# Designing an antibody against a DUF4258 domain-containing protein

An arginine stands out at this site on a DUF4258 domain-containing protein from Planctomycetota: the second of an adjacent pair, in a loop crowded with positive charge.

Target sequence: MIDATIIWDLEDDPEGNVQHLAEHGITVEEAEEVLRDPRSRTGRSRRTGRPQVFGSTSTGKFITVIWEEVLDDPRTIYPVTAYEVPPPQGRKR

Starting antibody Fv: VH: QVQLVQSGAEVKKPGASVKVSCKGSGYIFRFAEFHWVRQAPGQRLEWIGEIREHNGKTRYNQKFKGRVTLTVDISASTAYMELSSLRSEDTAVYYCARFSIRDIGQMIWGQGTLVTVSS VL: DVVMTQSPLSLPVTPGEPASISCRSSQSVLDNSGISFLNWYLQKPGQSPQLLIYGASNRFSGVPDRFSGSGSGTDFTLKISRVEAEDVGVYYCMQLLELPFTFGQGTKVEIK

Predicted structure:
Amino acid sequence: MIDATIIWDLEDDPEGNVQHLAEHGITVEEAEEVLRDPRSRTGRSRRTGRPQVFGSTSTGKFITVIWEEVLDDPRTIYPVTAYEVPPPQGRKR
Amino acid sequence: QVQLVQSGAEVKKPGASVKVSCKGSGYIFRFAEFHWVRQAPGQRLEWIGEIREHNGKTRYNQKFKGRVTLTVDISASTAYMELSSLRSEDTAVYYCARFSIRDIGQMIWGQGTLVTVSS
Amino acid sequence: DVVMTQSPLSLPVTPGEPASISCRSSQSVLDNSGISFLNWYLQKPGQSPQLLIYGASNRFSGVPDRFSGSGSGTDFTLKISRVEAEDVGVYYCMQLLELPFTFGQGTKVEIK
Repeated sequence: MIDATIIWDLEDDPEGNVQHLAEHGITVEEAEEVLRDPRSRTGRSRRTGRPQVFGSTSTGKFITVIWEEVLDDPRTIYPVTAYEVPPPQGRKR
Repeated sequence: QVQLVQSGAEVKKPGASVKVSCKGSGYIFRFAEFHWVRQAPGQRLEWIGEIREHNGKTRYNQKFKGRVTLTVDISASTAYMELSSLRSEDTAVYYCARFSIRDIGQMIWGQGTLVTVSS
Repeated sequence: DVVMTQSPLSLPVTPGEPASISCRSSQSVLDNSGISFLNWYLQKPGQSPQLLIYGASNRFSGVPDRFSGSGSGTDFTLKISRVEAEDVGVYYCMQLLELPFTFGQGTKVEIK
């Protein structure tokens, strides 16, 4: 579970993270659902070293969300990207 | 479209330092990374390091750690690479490249900066 | 470090012929999300490298469809279905999963 303030750009911002996630078919609600779910598995992106979470949405997707840490106090994160990924072998949800 | 424009060629003596600039334009996402790569004559391309635009966090190839410093000026959309204690084997074309975590695996390169180190 | 090995290192071609370039990594470049972090670049004479293929198989915008990439994990191939004169230069594969990011030796494609 991610205990932080989450920054979302305006819905109509063509350069913003809301639009970017929408290009991948992921809603803000789906991303927040996975970020807040204590069952979601956290880790680090191998490529960038950025924090990353994996989890299931109530809409039937298995996704990853990658974010940047922006501020420490209050802890504030910016979701940069999210996308659907293959579920783990032996599905746990 | 993203463009990266680097500073002009440099001629340096051994022991000096060089600072190469890389100015981005277009729709540069501020959570992007600038990467630096060099190409010496007859050698492989070598990755030097990266810097995150928004917070200046760096990752370096260990081969260059201690001699290279990467910085960024967010207000000018410009990344910098400084290489110190230059040797003749540092003669190469130095490239900057932009990588965005939104663009899976994509990297766009600047035009290159020739740095010549000779006595 | 992940070692990237290209074959052949020199590839003379006649225009209109196909060309094929192999790249092998010393360890898998497939990440947990199922993406192979393997790019192909062309460096034309006197120019900077330009992206052709990303994620092993995806053509970058504006790249002609005669270029295709395939492979996963450790073994990758770039194919040019019919080489044109403008395709001459040095082709590089690059892995960008593990630090330091590393390149193949390059394959020089030239008209014979």

That arginine is target R47. Numbering runs sequentially along each chain, without an antibody scheme. Binder residues are marked heavy or light, and all others belong to the target. Every structure and outcome here is a computational prediction, untested by experiment.

## Trial 1

Q: What happens when heavy I101W puts a tryptophan in CDR-H3?

A: The variant is predicted to bind more weakly, so the starting design remains the current lead. Heavy I101 rests against target T48, R50 and V80. The larger ring may not fit there, but the variant has no reliable pose to confirm this.

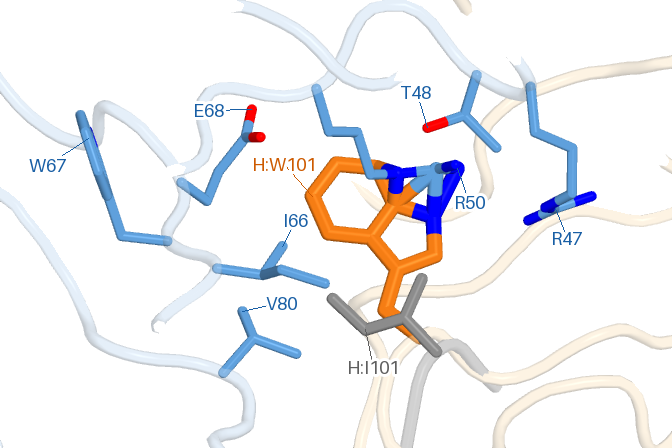
Heavy I101W near target T48, R50 and V80, with the old side chain gray, the new one orange and target residues blue. Dashes in these pictures mark polar contacts in a single prediction; the discussion ignores those that don't recur across predictions.

## Trial 2

Q: Does heavy R52K, which keeps a positive charge in CDR-H2, make a difference?

A: It is predicted to boost binding and joins the current lead. The arginine hydrogen-bonds to the target T48 backbone and pairs with E68, but lies against the like-charged R50. The lysine has no stable contact. Meanwhile, heavy E33 and heavy E50 gain salt bridges to target R47, heavy I104 reaches target H24, and CDR-H1 loses some packing. The benefit may come from this wider rearrangement.

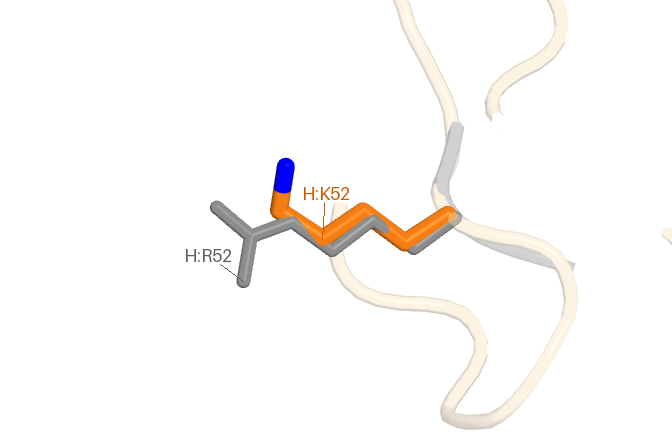
Heavy R52K, with the old binder laid onto the new pose and no target residue near enough to draw.

## Trial 3

Q: How do heavy E33Y, heavy R102N and light F37D fare together?

A: They are predicted to be strongly deleterious and are discarded. In the current lead, heavy E33 pairs with target R47, while heavy R102 hydrogen-bonds to target Y78 and the E15 and V80 backbones. Light F37 has no consistent partner. Losing those polar bonds could explain the drop, but no dependable pose emerges and no single mutation can be blamed.

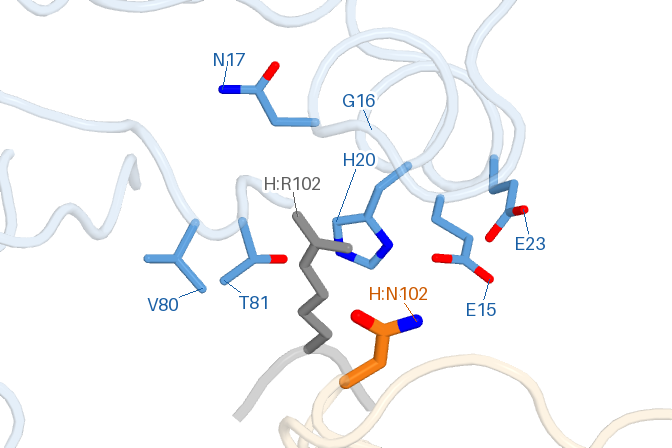
Heavy R102N laid onto the earlier pose, near target E15, H20 and V80.

## Trial 4

Q: What does heavy I104P do in CDR-H3?

A: Predicted binding is much weaker, and the isoleucine stays. It lies against target H24 and Y83. Proline offers less reach and restricts the backbone, which may distort the loop, though the variant cannot be placed with confidence.

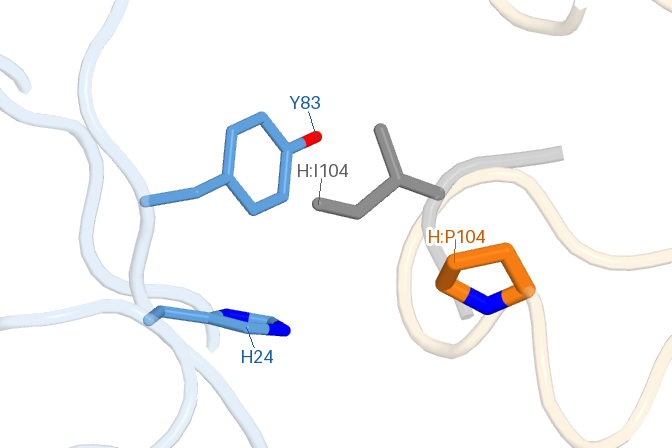
Heavy I104P laid onto the earlier pose, beside target H24 and Y83.

## Trial 5

Q: Light N32F trades an amide for a ring in CDR-L1. What follows?

A: The mutation is predicted to diminish binding and is dropped. The asparagine hydrogen-bonds to the target R44 backbone and touches R46. Phenylalanine instead meets R44, Q52 and F54, while heavy I104 loses target H24. The added packing apparently does not repay these losses.

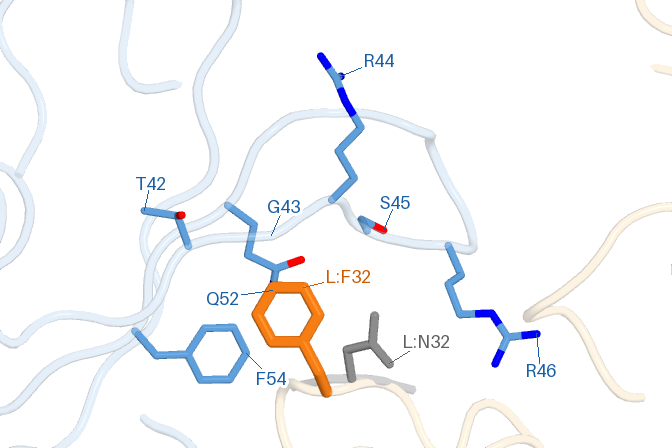
Light N32F among target R44, R46, Q52 and F54.

## Trial 6

Q: How does the interface respond to a negative charge from heavy I101E?

A: This variant is predicted to bind more tightly and becomes the current lead. Where isoleucine only packs against target T48, R50 and V80, glutamate forms a salt bridge with R47, hydrogen-bonds to S45 and T48, and touches I66. A carboxylate suits this cluster of hydroxyls and positive charge. That seems to outweigh the loss of the bridges from heavy E33 and heavy E50 to target R47.

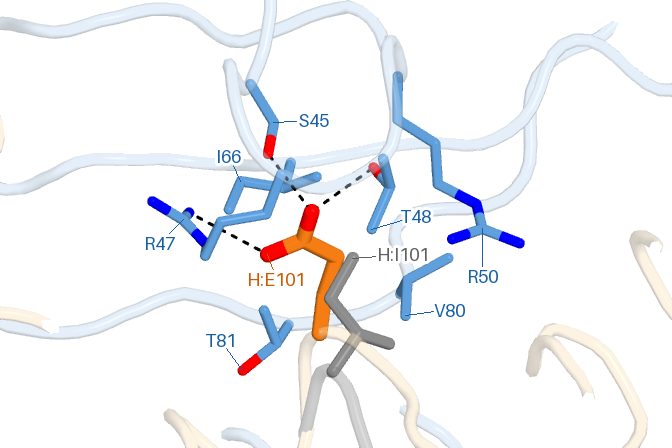
Heavy I101E with target S45, R47, T48 and I66.

## Trial 7

Q: What is the effect of heavy R59W in CDR-H2?

A: It is predicted to be deleterious and is not kept. The arginine donates hydrogen bonds to the target backbone at R47 and T48, whereas tryptophan finds no lasting contact. This edge of the loop appears to prefer a long, flexible donor.

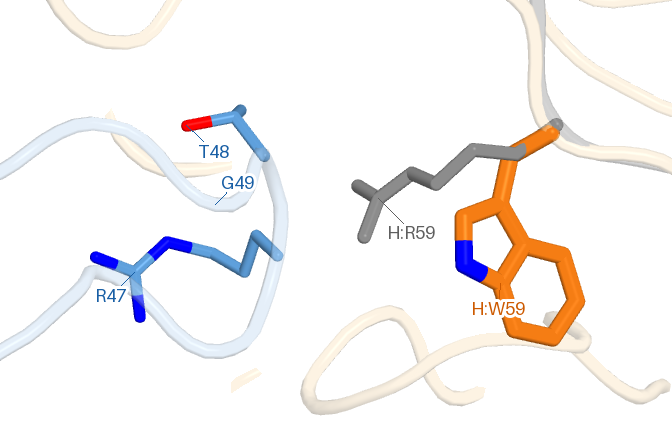
Heavy R59W beside target R47, T48 and G49.

## Trial 8

Q: Where does combining heavy I104P, heavy Q106K and light F101L take the design?

A: The combination is predicted to bind more weakly, leaving the current lead unchanged. Proline gives up the contact of heavy I104 with target Y83, and light D31 loses its salt bridge to target R47. Heavy position 106 has no steady partner before or after, and leucine loses the faint touch of light F101 on target R47. Trial 4 makes proline a suspect, but it is not isolated here.

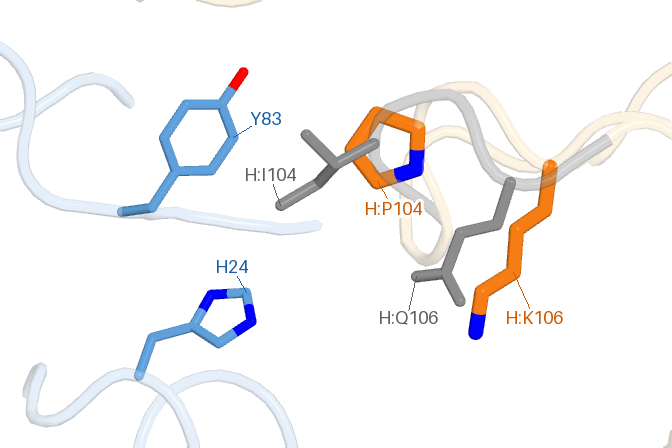
Heavy I104P and heavy Q106K, with target H24 and Y83.

## Trial 9

Q: What comes of lengthening a CDR-L1 side chain with light S33M?

A: The change is predicted to be neutral, and serine is retained. Serine touches target Y83, and methionine adds T64 and V85, but light I35 loses its own contact with target Y83. The gains and losses may simply cancel.

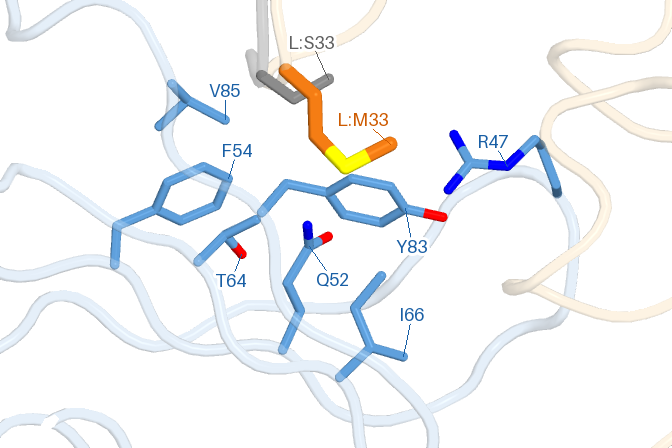
Light S33M near target T64, Y83 and V85.

## Trial 10

Q: Heavy F29A, light D31W and light N32W remove one aromatic side chain and add two. What is the result?

A: They are predicted to diminish binding sharply and are set aside. Alanine loses the contact of heavy F29 with target V80. Light W31 lies against target Y83 in place of a salt bridge to R47, and light W32 keeps target F54 while adding V85. Heavy R59 also loses its bond to the target R47 backbone. A looser hold on that arginine is one plausible cause, though the mutations cannot be separated.

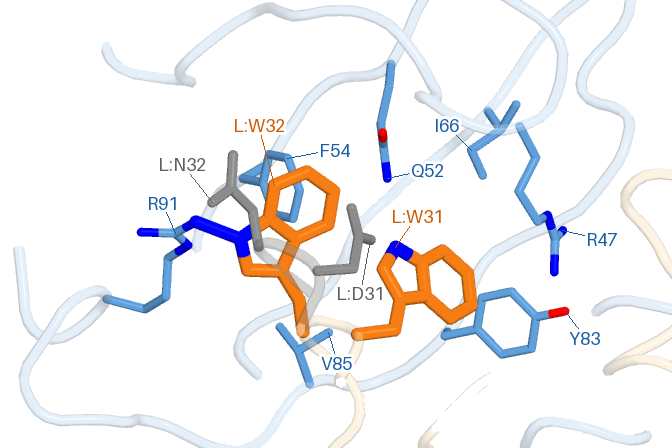
Light D31W and light N32W with target R47, F54, Y83 and V85.

## Trial 11

Q: How about heavy R59Y, light N32M and light F101T?

A: Weaker binding is predicted, so none is carried forward. Tyrosine loses the hydrogen bonds from heavy R59 to the target R47 and T48 backbones. Light position 32 touches target F54 either way, and threonine loses only a glancing contact with R47. The resemblance to trial 7 points toward heavy R59Y without proving it responsible.

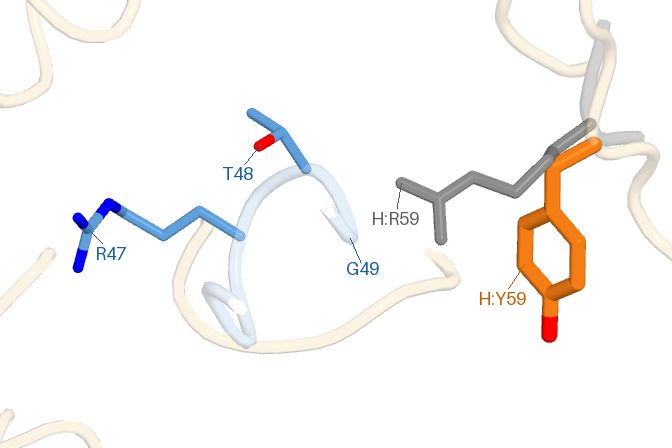
Heavy R59Y next to target R47, T48 and G49.

## Trial 12

Q: What do heavy K52R, heavy H54A and heavy R102H do as a group?

A: They are predicted to be beneficial, and all three enter the current lead. Restored heavy R52 regains its salt bridge with target E68, while heavy A54 gives up packing on that same residue. Heavy H102 trades the arginine's hydrogen bonds to target E15, Y78 and V80 for bonds to E23, H24 and T81, and keeps contact with H20. Heavy F29 also gains target N17, H20 and Y78. This trial alone cannot apportion the credit.

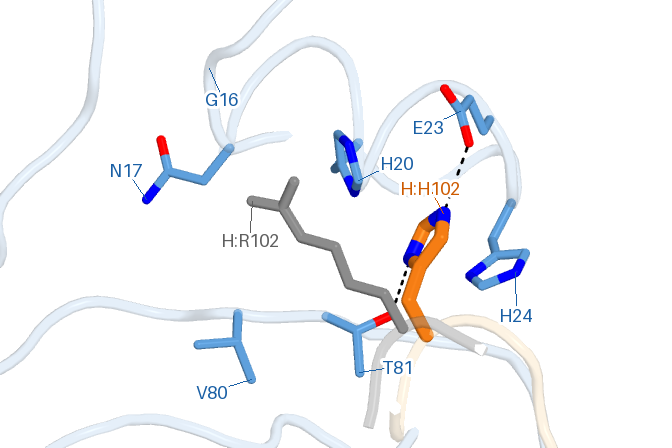
Heavy R102H among target H20, E23, H24 and T81.

## Trial 13

Q: What changes when heavy A54H brings the histidine back?

A: The reversal is predicted to be neutral, so alanine stays. Histidine packs against target E68 and hydrogen-bonds to it, where alanine has no stable contact. These interactions seem to add little, which suggests that heavy H54A does not drive the gain in trial 12.

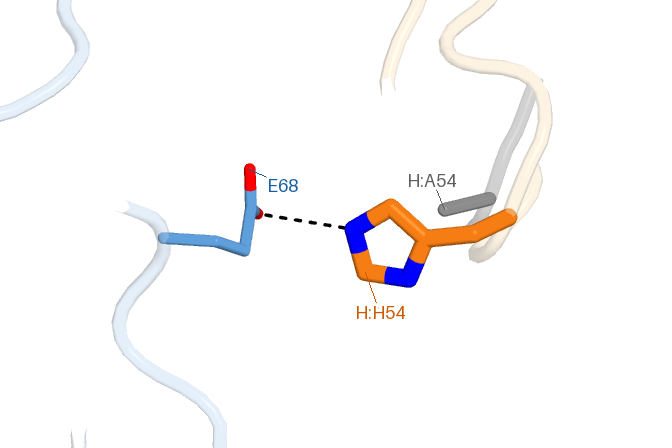
Heavy A54H beside target E68.

## Trial 14

Q: How does light S33Y affect the design?

A: The variant is predicted to bind far more weakly and is rejected. Serine now sits against target F54 and V85, but tyrosine keeps only F54. Light D31 loses its bridge to target R47, and heavy F29 loses target N17 and Y78. Since flexible methionine is tolerated in an earlier lead, the rigid ring may be what shifts the binder.

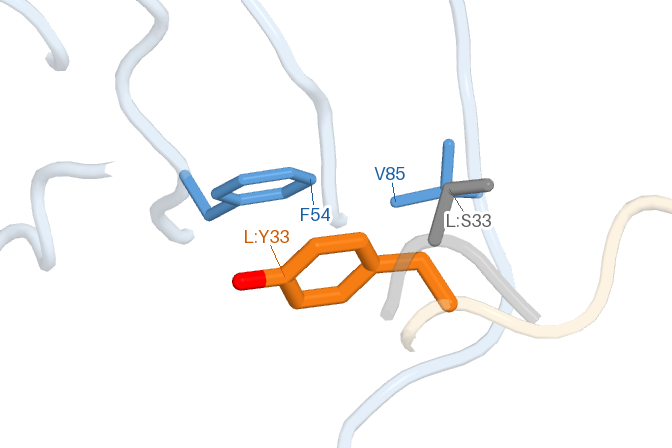
Light S33Y with target F54 and V85.

## Trial 15

Q: What does heavy R52K do in the current lead?

A: This time it is predicted to diminish binding, and arginine remains. Lysine keeps the bond to the target T48 backbone and stays near the like-charged R50, but loses the E68 salt bridge and the packing on R50. Heavy F29 also slips off target N17 and Y78. Given trial 2, the preferred residue here appears to depend on the surrounding sequence and pose.

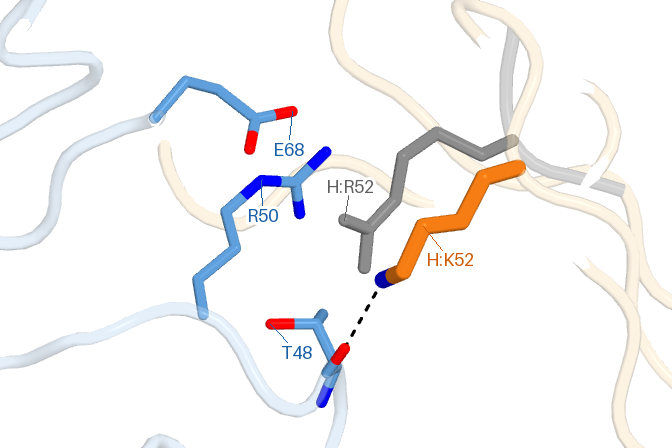
Heavy R52K near target T48, R50 and E68.

## Trial 16

Q: What follows from shortening a CDR-H1 side chain with heavy F31A?

A: The mutation is predicted to be highly deleterious and is not adopted. Phenylalanine covers target E68, Y78 and V80, of which alanine retains only V80. A new backbone hydrogen bond to target R50 and a salt bridge to it from heavy E101 apparently cannot replace the ring's packing.

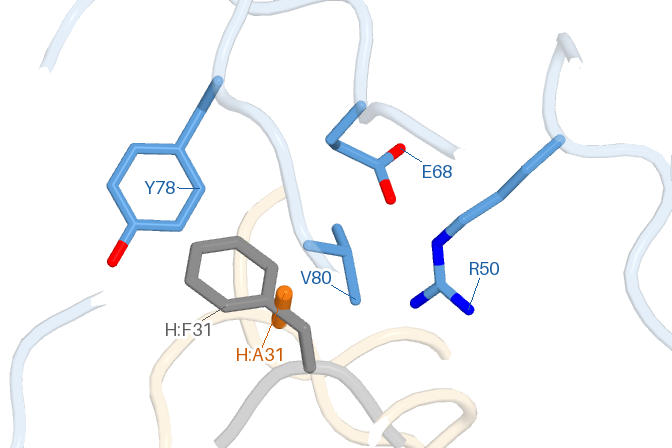
Heavy F31A with target R50, E68, Y78 and V80.

## The final design and what the target favors

The best design comes from trial 12 and is predicted to bind much more tightly than the start, with moderate confidence in its modelled interface. It carries heavy H54A, heavy I101E and heavy R102H, with heavy position 52 back at arginine.

Final sequence: VH: QVQLVQSGAEVKKPGASVKVSCKGSGYIFRFAEFHWVRQAPGQRLEWIGEIREANGKTRYNQKFKGRVTLTVDISASTAYMELSSLRSEDTAVYYCARFSEHDIGQMIWGQGTLVTVSS VL: DVVMTQSPLSLPVTPGEPASISCRSSQSVLDNSGISFLNWYLQKPGQSPQLLIYGASNRFSGVPDRFSGSGSGTDFTLKISRVEAEDVGVYYCMQLLELPFTFGQGTKVEIK

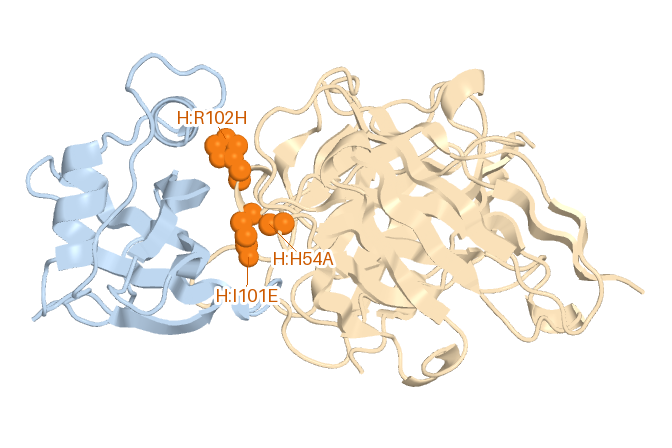
The final complex, with the target pale blue, the binder pale orange and side chains that differ from the start as orange spheres.

The predictions favor acidic side chains around the target's arginine-rich loop. The clearest case is heavy E101, which engages target S45, R47 and T48. Light D31, light E98 and heavy E33 pair with target R47, R46 and R50 respectively, though none is tested alone. Heavy R59 supplies a hydrogen bond to the loop's backbone, and in the final setting heavy position 52 favors an arginine reaching target E68.

Beside the loop, the predictions favor an aromatic ring at heavy 31 over target Y78 and V80, with heavy F29 alongside, and a hydrophobic residue such as heavy I104 against target H24 and Y83. Heavy H102 fits among target H20, E23 and T81, although its own contribution is not isolated. Heavy 54 accepts either alanine or histidine.

The changes to avoid, as modelled, are aromatic residues at heavy 59, light 32 and light 33, tryptophan at heavy 101, proline at heavy 104, and loss of the ring at heavy 31.